Biochemist: What surface does this minibinder cover on its target, acyl-[acyl-carrier-protein]--UDP-N-acetylglucosamine O-acyltransferase?

The target sequence is: MADQLTTFSRGIDASAAIHPTALVAEGASIGPGCRIGPFCTVSAQAVLEANVNLISHVVIDGDVRLGEGVQVSPFATIGLPPQDLKYKGEPTRVEIGARTMIREHATIHRGSVGGHGVTKVGADCLIMCTAHIGHDCELDHHVILANNVMLGGHVHIADTVFVGGGAALHQFVRIGRQAVVGGMTGVEADVIPFGAVMGDRARLTGLNLIGLKRRGFPRSQINTLRAVYRALFRAPGVFEDRVKTVETQYGDDPVVQEILAFVRADSRRGLCKARRAVIEDDEAEAG

The 93-residue starting binder is: MDEKEFQSLRRGVFSSIRELRAAVRAVVRSGDLDAAERLLHYIAHQNQIVVEQIENAILNDEEMSEDMRRRLNRLKRIWQRVVRFLQRVLRRM

Predicted complex (target, then binder):
Amino acid sequence: MADQLTTFSRGIDASAAIHPTALVAEGASIGPGCRIGPFCTVSAQAVLEANVNLISHVVIDGDVRLGEGVQVSPFATIGLPPQDLKYKGEPTRVEIGARTMIREHATIHRGSVGGHGVTKVGADCLIMCTAHIGHDCELDHHVILANNVMLGGHVHIADTVFVGGGAALHQFVRIGRQAVVGGMTGVEADVIPFGAVMGDRARLTGLNLIGLKRRGFPRSQINTLRAVYRALFRAPGVFEDRVKTVETQYGDDPVVQEILAFVRADSRRGLCKARRAVIEDDEAEAG
Amino acid sequence: MDEKEFQSLRRGVFSSIRELRAAVRAVVRSGDLDAAERLLHYIAHQNQIVVEQIENAILNDEEMSEDMRRRLNRLKRIWQRVVRFLQRVLRRM
């Protein structure tokens, strides 16, 4: 009896509440406890897990999976095609993790064959009003995109990142775990884990120290991370030598190893750099 | 933090204040209590983002002048005062 109720077919679970004006295409999979409000459109390929709530006027287009407890506010559109001119109608996907909240007018585009074929948003994210998630983006868990955030294609945002309102991230940018992007910031290069950036052509202002403190990092470890930041981004010398110095001096700390791994990974954009002191303000290291 | 960066941040904060005031005014005129509740949640998130941005700027710049630190703290207090006022207005609906 219970197993039959949990092996939901491509139909609509009997407990789902679907408003008469909603258009749910034949073939859609609608799990237990889902609510589909007025004037929503749900594609034949859609899979809504348990307790998904489409409040009203939501478009779910194409192969979209919404995890348990996802809530989508009015006028959000999920799964429409990439704006990339190379997209030719391929049946690529969107996956949205459990309990993620998607606010009014947000747009999330499906993936492309040039990427991994999927746009992913993790669990427990908050995608605020008018935010745009471009094709092939990958957001991990606990990510907040504030109002009007614009992500180019292929952006990767690791766990627990805050992106402030009106910020724009160029395609292929990587944002490391627990970094913070200030409001109205234009990010053209990768931001290290725990990094803090601001400015219309973003520069590192330091680390997300408030976040580190809030999450209970020991003071000694925060001091180690500050020393690592200064060695990598403020000290003189060739960057690769500075990376080796950091590994020699601090490499037994697993959080430092996370930063080093991020720095060493292949990158389409290079690393976001720190601003220089007044004496050094006319010279910037090549990225 | 240099002067150009401070002025950019200040412009962003004041732009946000103007937008929030306009949104609160519209919601109050409408009498829409559900809109008021949604706007209260939005304001709380914006407050967290703005305050943390300013506090991270202060904490990360160990060489920050006393004048710049005072200006950033003043900007934070201006923001917080406006936020508290707008929240009171919405809660009284």

Structural biologist: It lies across a stretch of strands and loops and reaches the neighbouring helices, mostly using its own second helix. Every structure and effect I describe is a computed prediction, and real binding may differ.

Biochemist: Take Asn60→Asp, in that second helix. What does the asparagine do?

Structural biologist: It rests against target Thr205, Gly206, Leu207 and Leu209, and hydrogen-bonds to the Leu207 backbone. With aspartate, predicted affinity decreases. The mutant has no reliable placement, but aspartate lacks the amide hydrogens that bond may require.

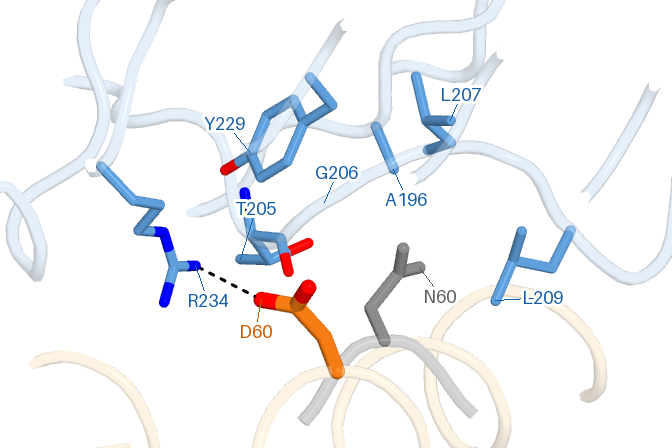
Asn60→Asp near target Thr205, Gly206, Leu207 and Leu209, with the old side chain gray, the new one orange and target residues blue. The close-ups each come from a single predicted structure, whose polar contacts are dashed; the description keeps to bonds found in a majority of the models.

Biochemist: What about Glu55→Gln, in the same helix?

Structural biologist: Glu55 leans on target Ile210. Predicted affinity is about the same, so the glutamate stays. Its charge may matter little, although the mutant's contacts are uncertain.

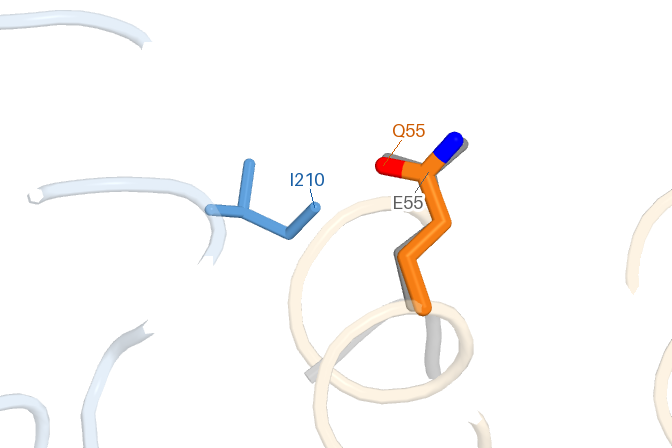
Glu55→Gln beside target Ile210.

Biochemist: And His45→Asn, further back along it?

Structural biologist: The histidine touches target Leu126 and Met128. This mutant is predicted to bind about as tightly, and its position on the target is too uncertain to say why.

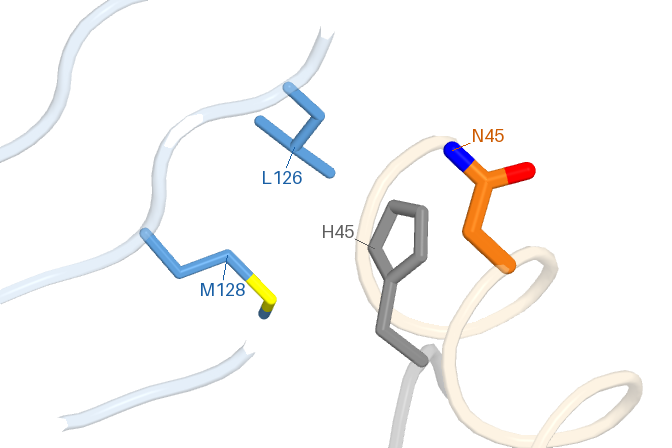
His45→Asn near target Leu126 and Met128.

Biochemist: How does Asn60→Val fare?

Structural biologist: This again replaces the side chain bonded to the target's Leu207 backbone, and the mutant is predicted to bind more weakly. No dependable structure emerges, but neither valine nor aspartate has a side-chain hydrogen-bond donor, which could explain both results.

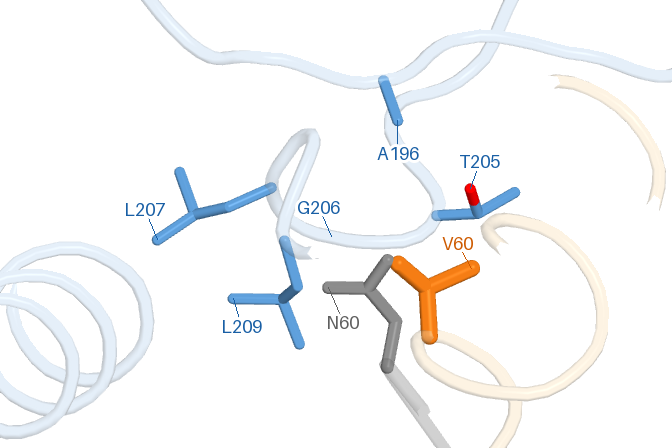
Asn60→Val near target Gly206, Leu207 and Leu209.

Biochemist: What happens with Ser8→Phe, in the first helix?

Structural biologist: The serine has no consistent contact with the target. Predicted affinity increases greatly, and this becomes the working design. The ring lies against target Met184, Met198, Gly199 and Asp200, probably burying surface that serine cannot reach. Binder Glu5 also meets target Met198, while binder Met1 and Gln53 ease away from the target.

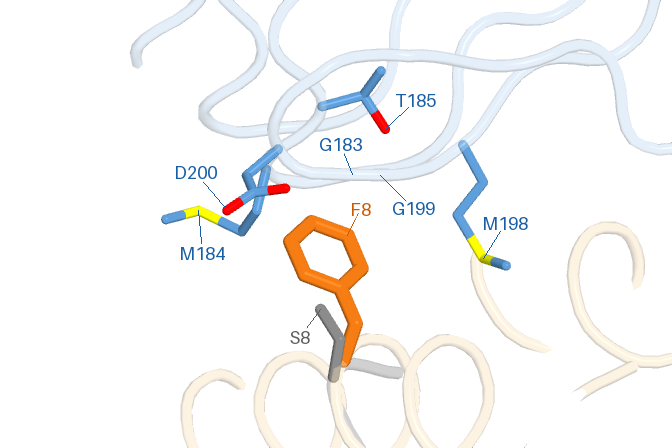
Ser8→Phe among target Met184, Met198, Gly199 and Asp200.

Biochemist: And Glu63→Asp, in the loop after the second helix?

Structural biologist: Glu63 has no regular partner on the target, and predicted affinity hardly moves. Aspartate keeps the charge and finds no partner either.

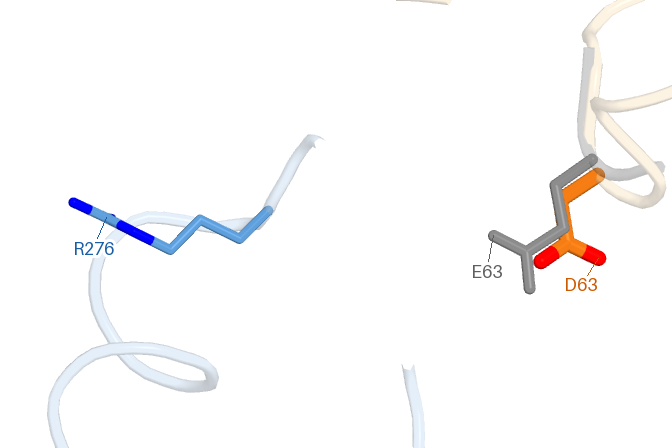
Glu63→Asp with target Arg276.

Biochemist: What does Glu5→Lys + Tyr42→Leu do?

Structural biologist: Glu5, in the first helix, touches target Met198 and forms a salt bridge with Arg275. Tyr42, in the second, contacts target Met128 and hydrogen-bonds to Asn147. Predicted affinity decreases relative to the working design. Lysine puts a positive charge beside Arg275, and leucine keeps the packing but loses the hydrogen bond. Either could be responsible.

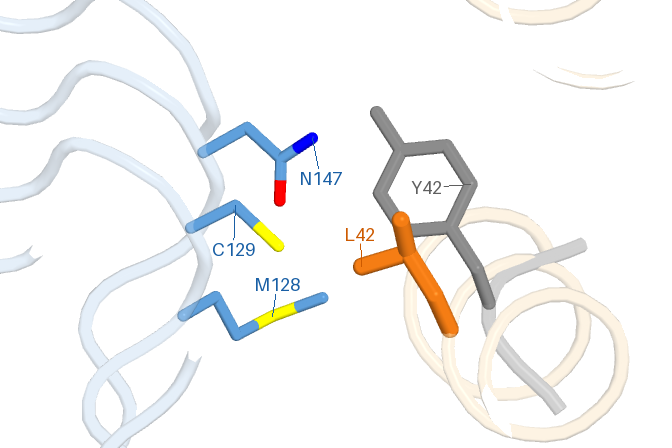
Tyr42→Leu near target Met128 and Asn147.

Biochemist: How about Met1→Tyr, at the binder's amino terminus?

Structural biologist: Met1 only grazes target Met198. Predicted affinity is essentially unchanged. Tyrosine makes fuller contact with Met198, but a chain end may be too mobile to benefit.

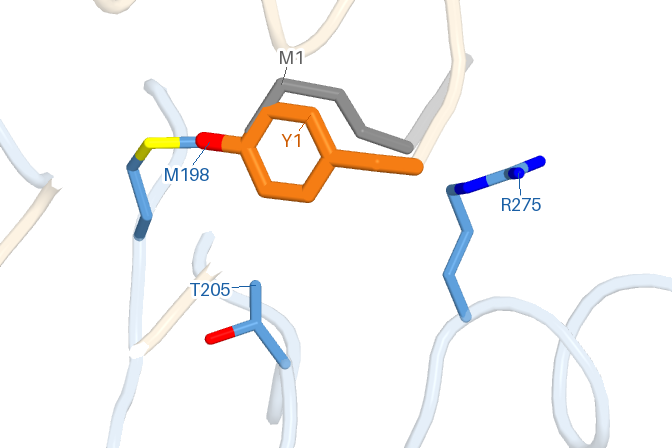
Met1→Tyr near target Met198, Thr205 and Arg275.

Biochemist: And Glu52→Met + Glu55→Phe + Glu63→Tyr?

Structural biologist: Glu52 and Glu55 both touch target Ile210, Glu52 also pairs with target Arg214, and Glu63 is free. The combination is predicted to bind more weakly. Methionine reaches target Phe162, Val180 and Ile210, and binder Gln53 gains a hydrogen bond to the target's Gly183 backbone, but neither new ring settles on the target. Losing the Arg214 salt bridge may outweigh those gains, though that change is not isolated.

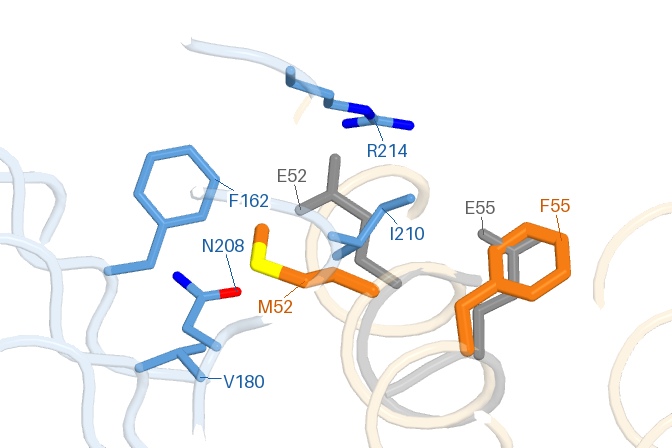
Glu52→Met + Glu55→Phe near target Phe162, Val180, Ile210 and Arg214.

Biochemist: What about Arg21→Leu, in the first helix?

Structural biologist: Arg21 lies away from the interface. Predicted affinity stays level, presumably because leucine is equally out of reach.

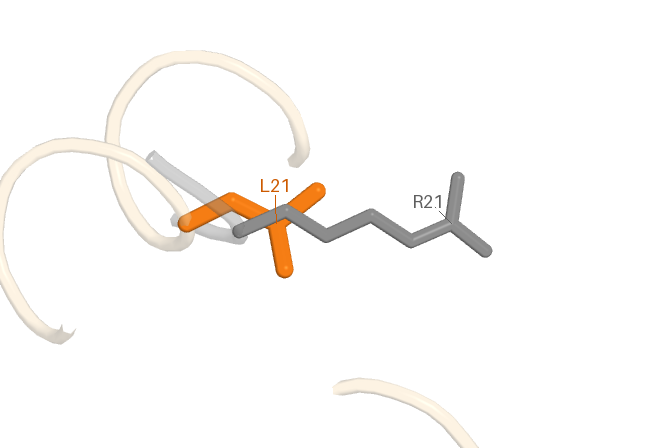
Arg21→Leu, with no target residue close enough to draw.

Biochemist: How does Ile49→Phe compare?

Structural biologist: Ile49, in the second helix, rests on target Phe162. The mutant is predicted to bind far more tightly, so Phe49 joins Phe8 in the working design. Its ring keeps that contact and extends to target Gly164, Val180 and Gly182. Glycines leave room on a surface, and a broad, flat ring probably fills it better than isoleucine.

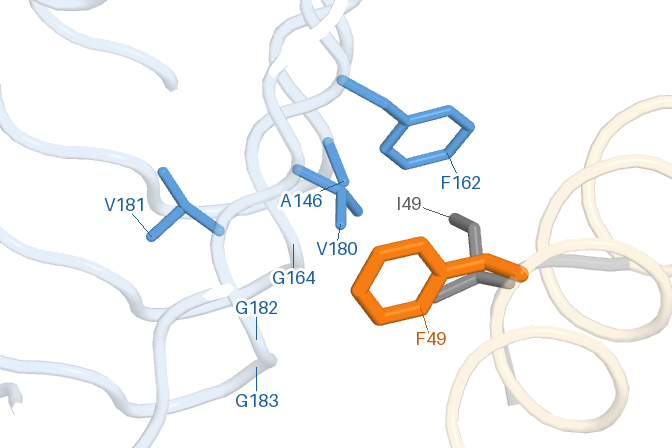
Ile49→Phe among target Phe162, Gly164, Val180 and Gly182.

Biochemist: What comes of Phe8→Gln + Glu55→Ile + Asn56→Thr?

Structural biologist: Phe8 covers the target patch around Met184 and Met198, and Glu55 touches target Ile210. Binder Asn56 hydrogen-bonds to target Asn208 and the backbone of Leu209 and Ile210. Predicted affinity decreases sharply. The mutant cannot be placed with confidence, but losing the ring and disturbing the hydrogen bonds are both plausible causes, and I cannot apportion the effect.

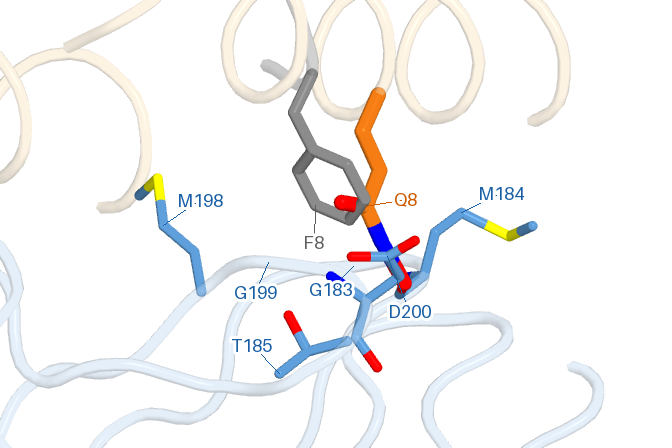
Phe8→Gln near target Met184, Met198, Gly199 and Asp200.

Biochemist: And Leu59→Glu, near the end of the second helix?

Structural biologist: Leu59 sits against target Leu209 and Ile210, and its backbone hydrogen-bonds to target Arg226. There is little difference in predicted affinity, so leucine stays. Glutamate forms salt bridges with target Lys213 and Arg226 but leaves Ile210, perhaps an even trade.

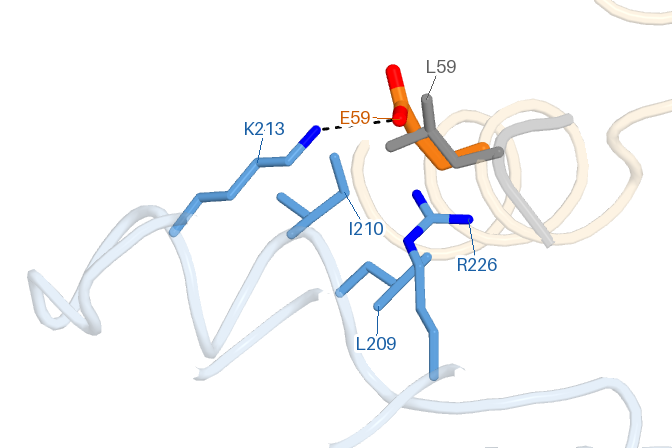
Leu59→Glu near target Leu209, Ile210, Lys213 and Arg226.

Biochemist: What about Tyr42→Trp + Glu52→Trp?

Structural biologist: Tyr42 lies on target Met128 and Asn147, while Glu52 touches target Ile210 and pairs with Arg214. Together the changes decrease predicted affinity. Trp42 keeps its neighbours and hydrogen-bonds to Asn147. Trp52 spreads over target Ile210, Gly211 and Arg214 but cannot form a salt bridge. Both mutants lacking Glu52 fall behind, suggesting that its charge matters, although each carries other changes.

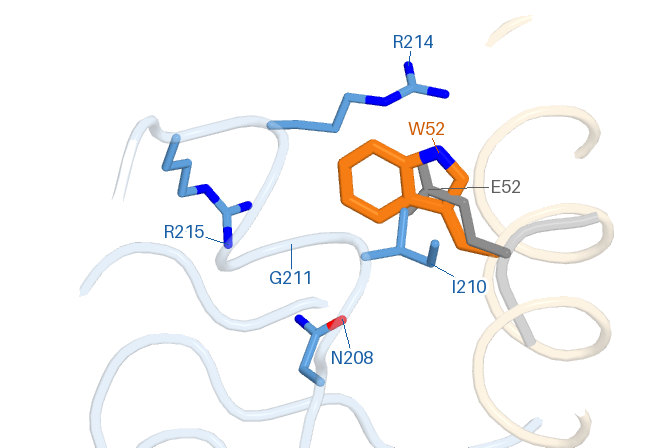
Glu52→Trp near target Ile210, Gly211 and Arg214.

Biochemist: How does Gln53→Phe + Ala57→Leu turn out?

Structural biologist: Both sit in the second helix. Gln53 just brushes target Gly182, Gly183 and Met198, and Ala57 makes no lasting contact. Predicted affinity increases, and the working design takes both. Phe53 meets target Val180, Gly182 and Met198, while Leu57 meets target Met198 and Thr205. They probably extend the nonpolar contact around binder Phe8 and Phe49, but their separate contributions are unknown.

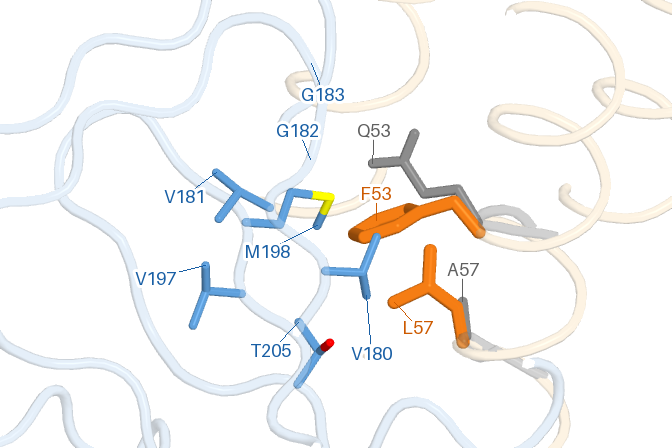
Gln53→Phe + Ala57→Leu near target Val180, Gly182, Met198 and Thr205.

Biochemist: And Leu59→Trp?

Structural biologist: The leucine still touches target Leu209 and Ile210, with its backbone bonded to Arg226. Predicted affinity holds steady, and the change is not kept. Tryptophan preserves those contacts and adds target Lys213, so extra bulk seems to offer little here.

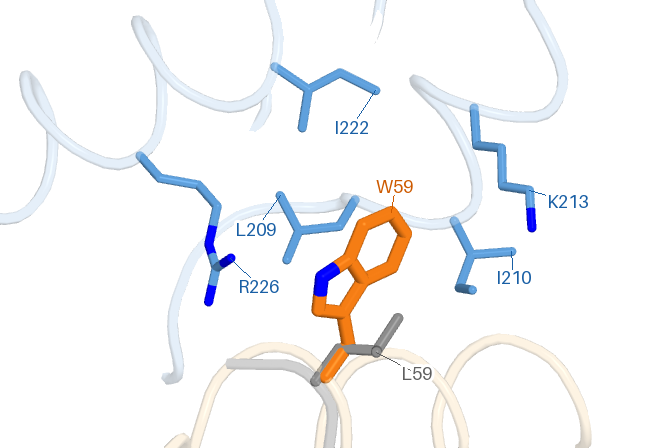
Leu59→Trp near target Leu209, Ile210, Lys213 and Arg226.

Biochemist: What does Glu19→Gln + Tyr42→Asp + Leu59→Val do?

Structural biologist: Glu19, in the first helix, has no stable target contact. Tyr42 lies on target Met128 and Asn147, and Leu59 has the contacts just described. This mutant is predicted to bind more tightly, and all three changes are kept.

Asp42 stays against Met128 and forms a salt bridge with target Arg103. Gln19 skims Asn147, and Val59 retains target Leu209 and Ile210 without the bond to Arg226. Elsewhere, binder Arg38 gains contact with target Ile55 and a backbone hydrogen bond to Arg103, and binder Phe8 reaches target Thr185. Binder Asp2, His45 and Phe49 lose target Arg275, Met128 and Gly182, respectively. The new charge pair is a plausible cause of the gain, but no mutant isolates it.

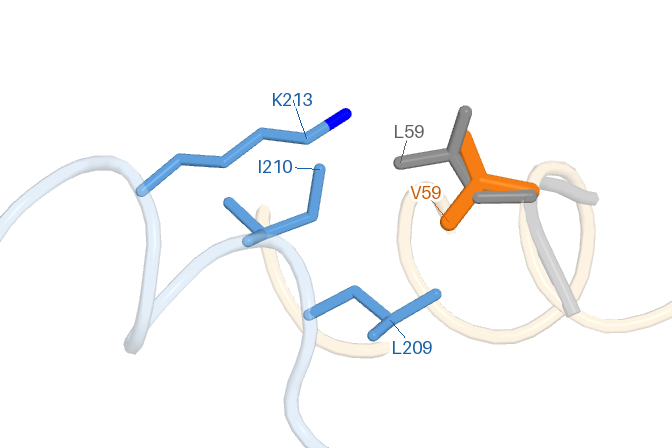
Leu59→Val near target Leu209, Ile210 and Lys213.

Biochemist: Which design ranks best overall?

Structural biologist: The one carrying Ser8→Phe + Glu19→Gln + Tyr42→Asp + Ile49→Phe + Gln53→Phe + Ala57→Leu + Leu59→Val. It is predicted to bind far more tightly than the starting binder, and its interface is modelled with confidence.

Its sequence is: MDEKEFQFLRRGVFSSIRQLRAAVRAVVRSGDLDAAERLLHDIAHQNQFVVEFIENLIVNDEEMSEDMRRRLNRLKRIWQRVVRFLQRVLRRM

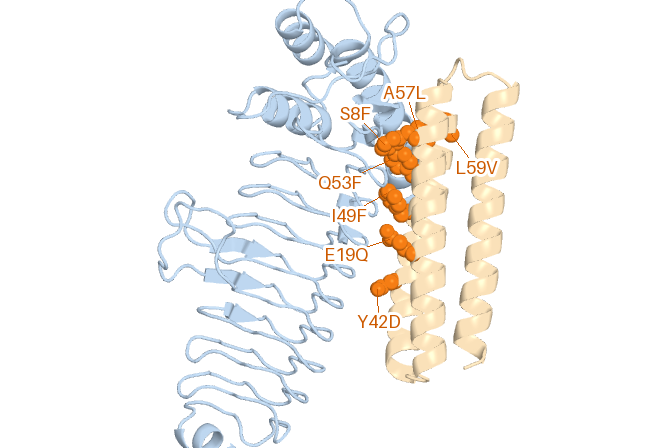
The whole final complex, with the target pale blue, the binder pale orange and side chains that differ from the start as orange spheres.

Biochemist: So what does this target want from a binder?

Structural biologist: The predictions favor aromatic rings on its methionine- and glycine-rich surface. The clearest cases are binder Phe8, over target Met184 and Met198, and binder Phe49, beside target Phe162 and Val180. Binder Phe53 and Leu57, as a pair, enlarge that patch.

Around it, they favor matched polar groups: binder Asn60 bonding to the target backbone, probably Asn56 doing likewise, and acidic side chains at binder positions 5, 42 and 52, facing target Arg275, Arg103 and Arg214. Support for Asn56 and those acids comes only from combined changes.

Binder positions 1, 21, 45, 55, 59 and 63 tolerate the single changes tried, without clear benefit. The predictions argue against aspartate or valine at position 60 and, less directly, against placing a positive charge beside target Arg275 or trading the salt bridge at binder position 52 for nonpolar bulk.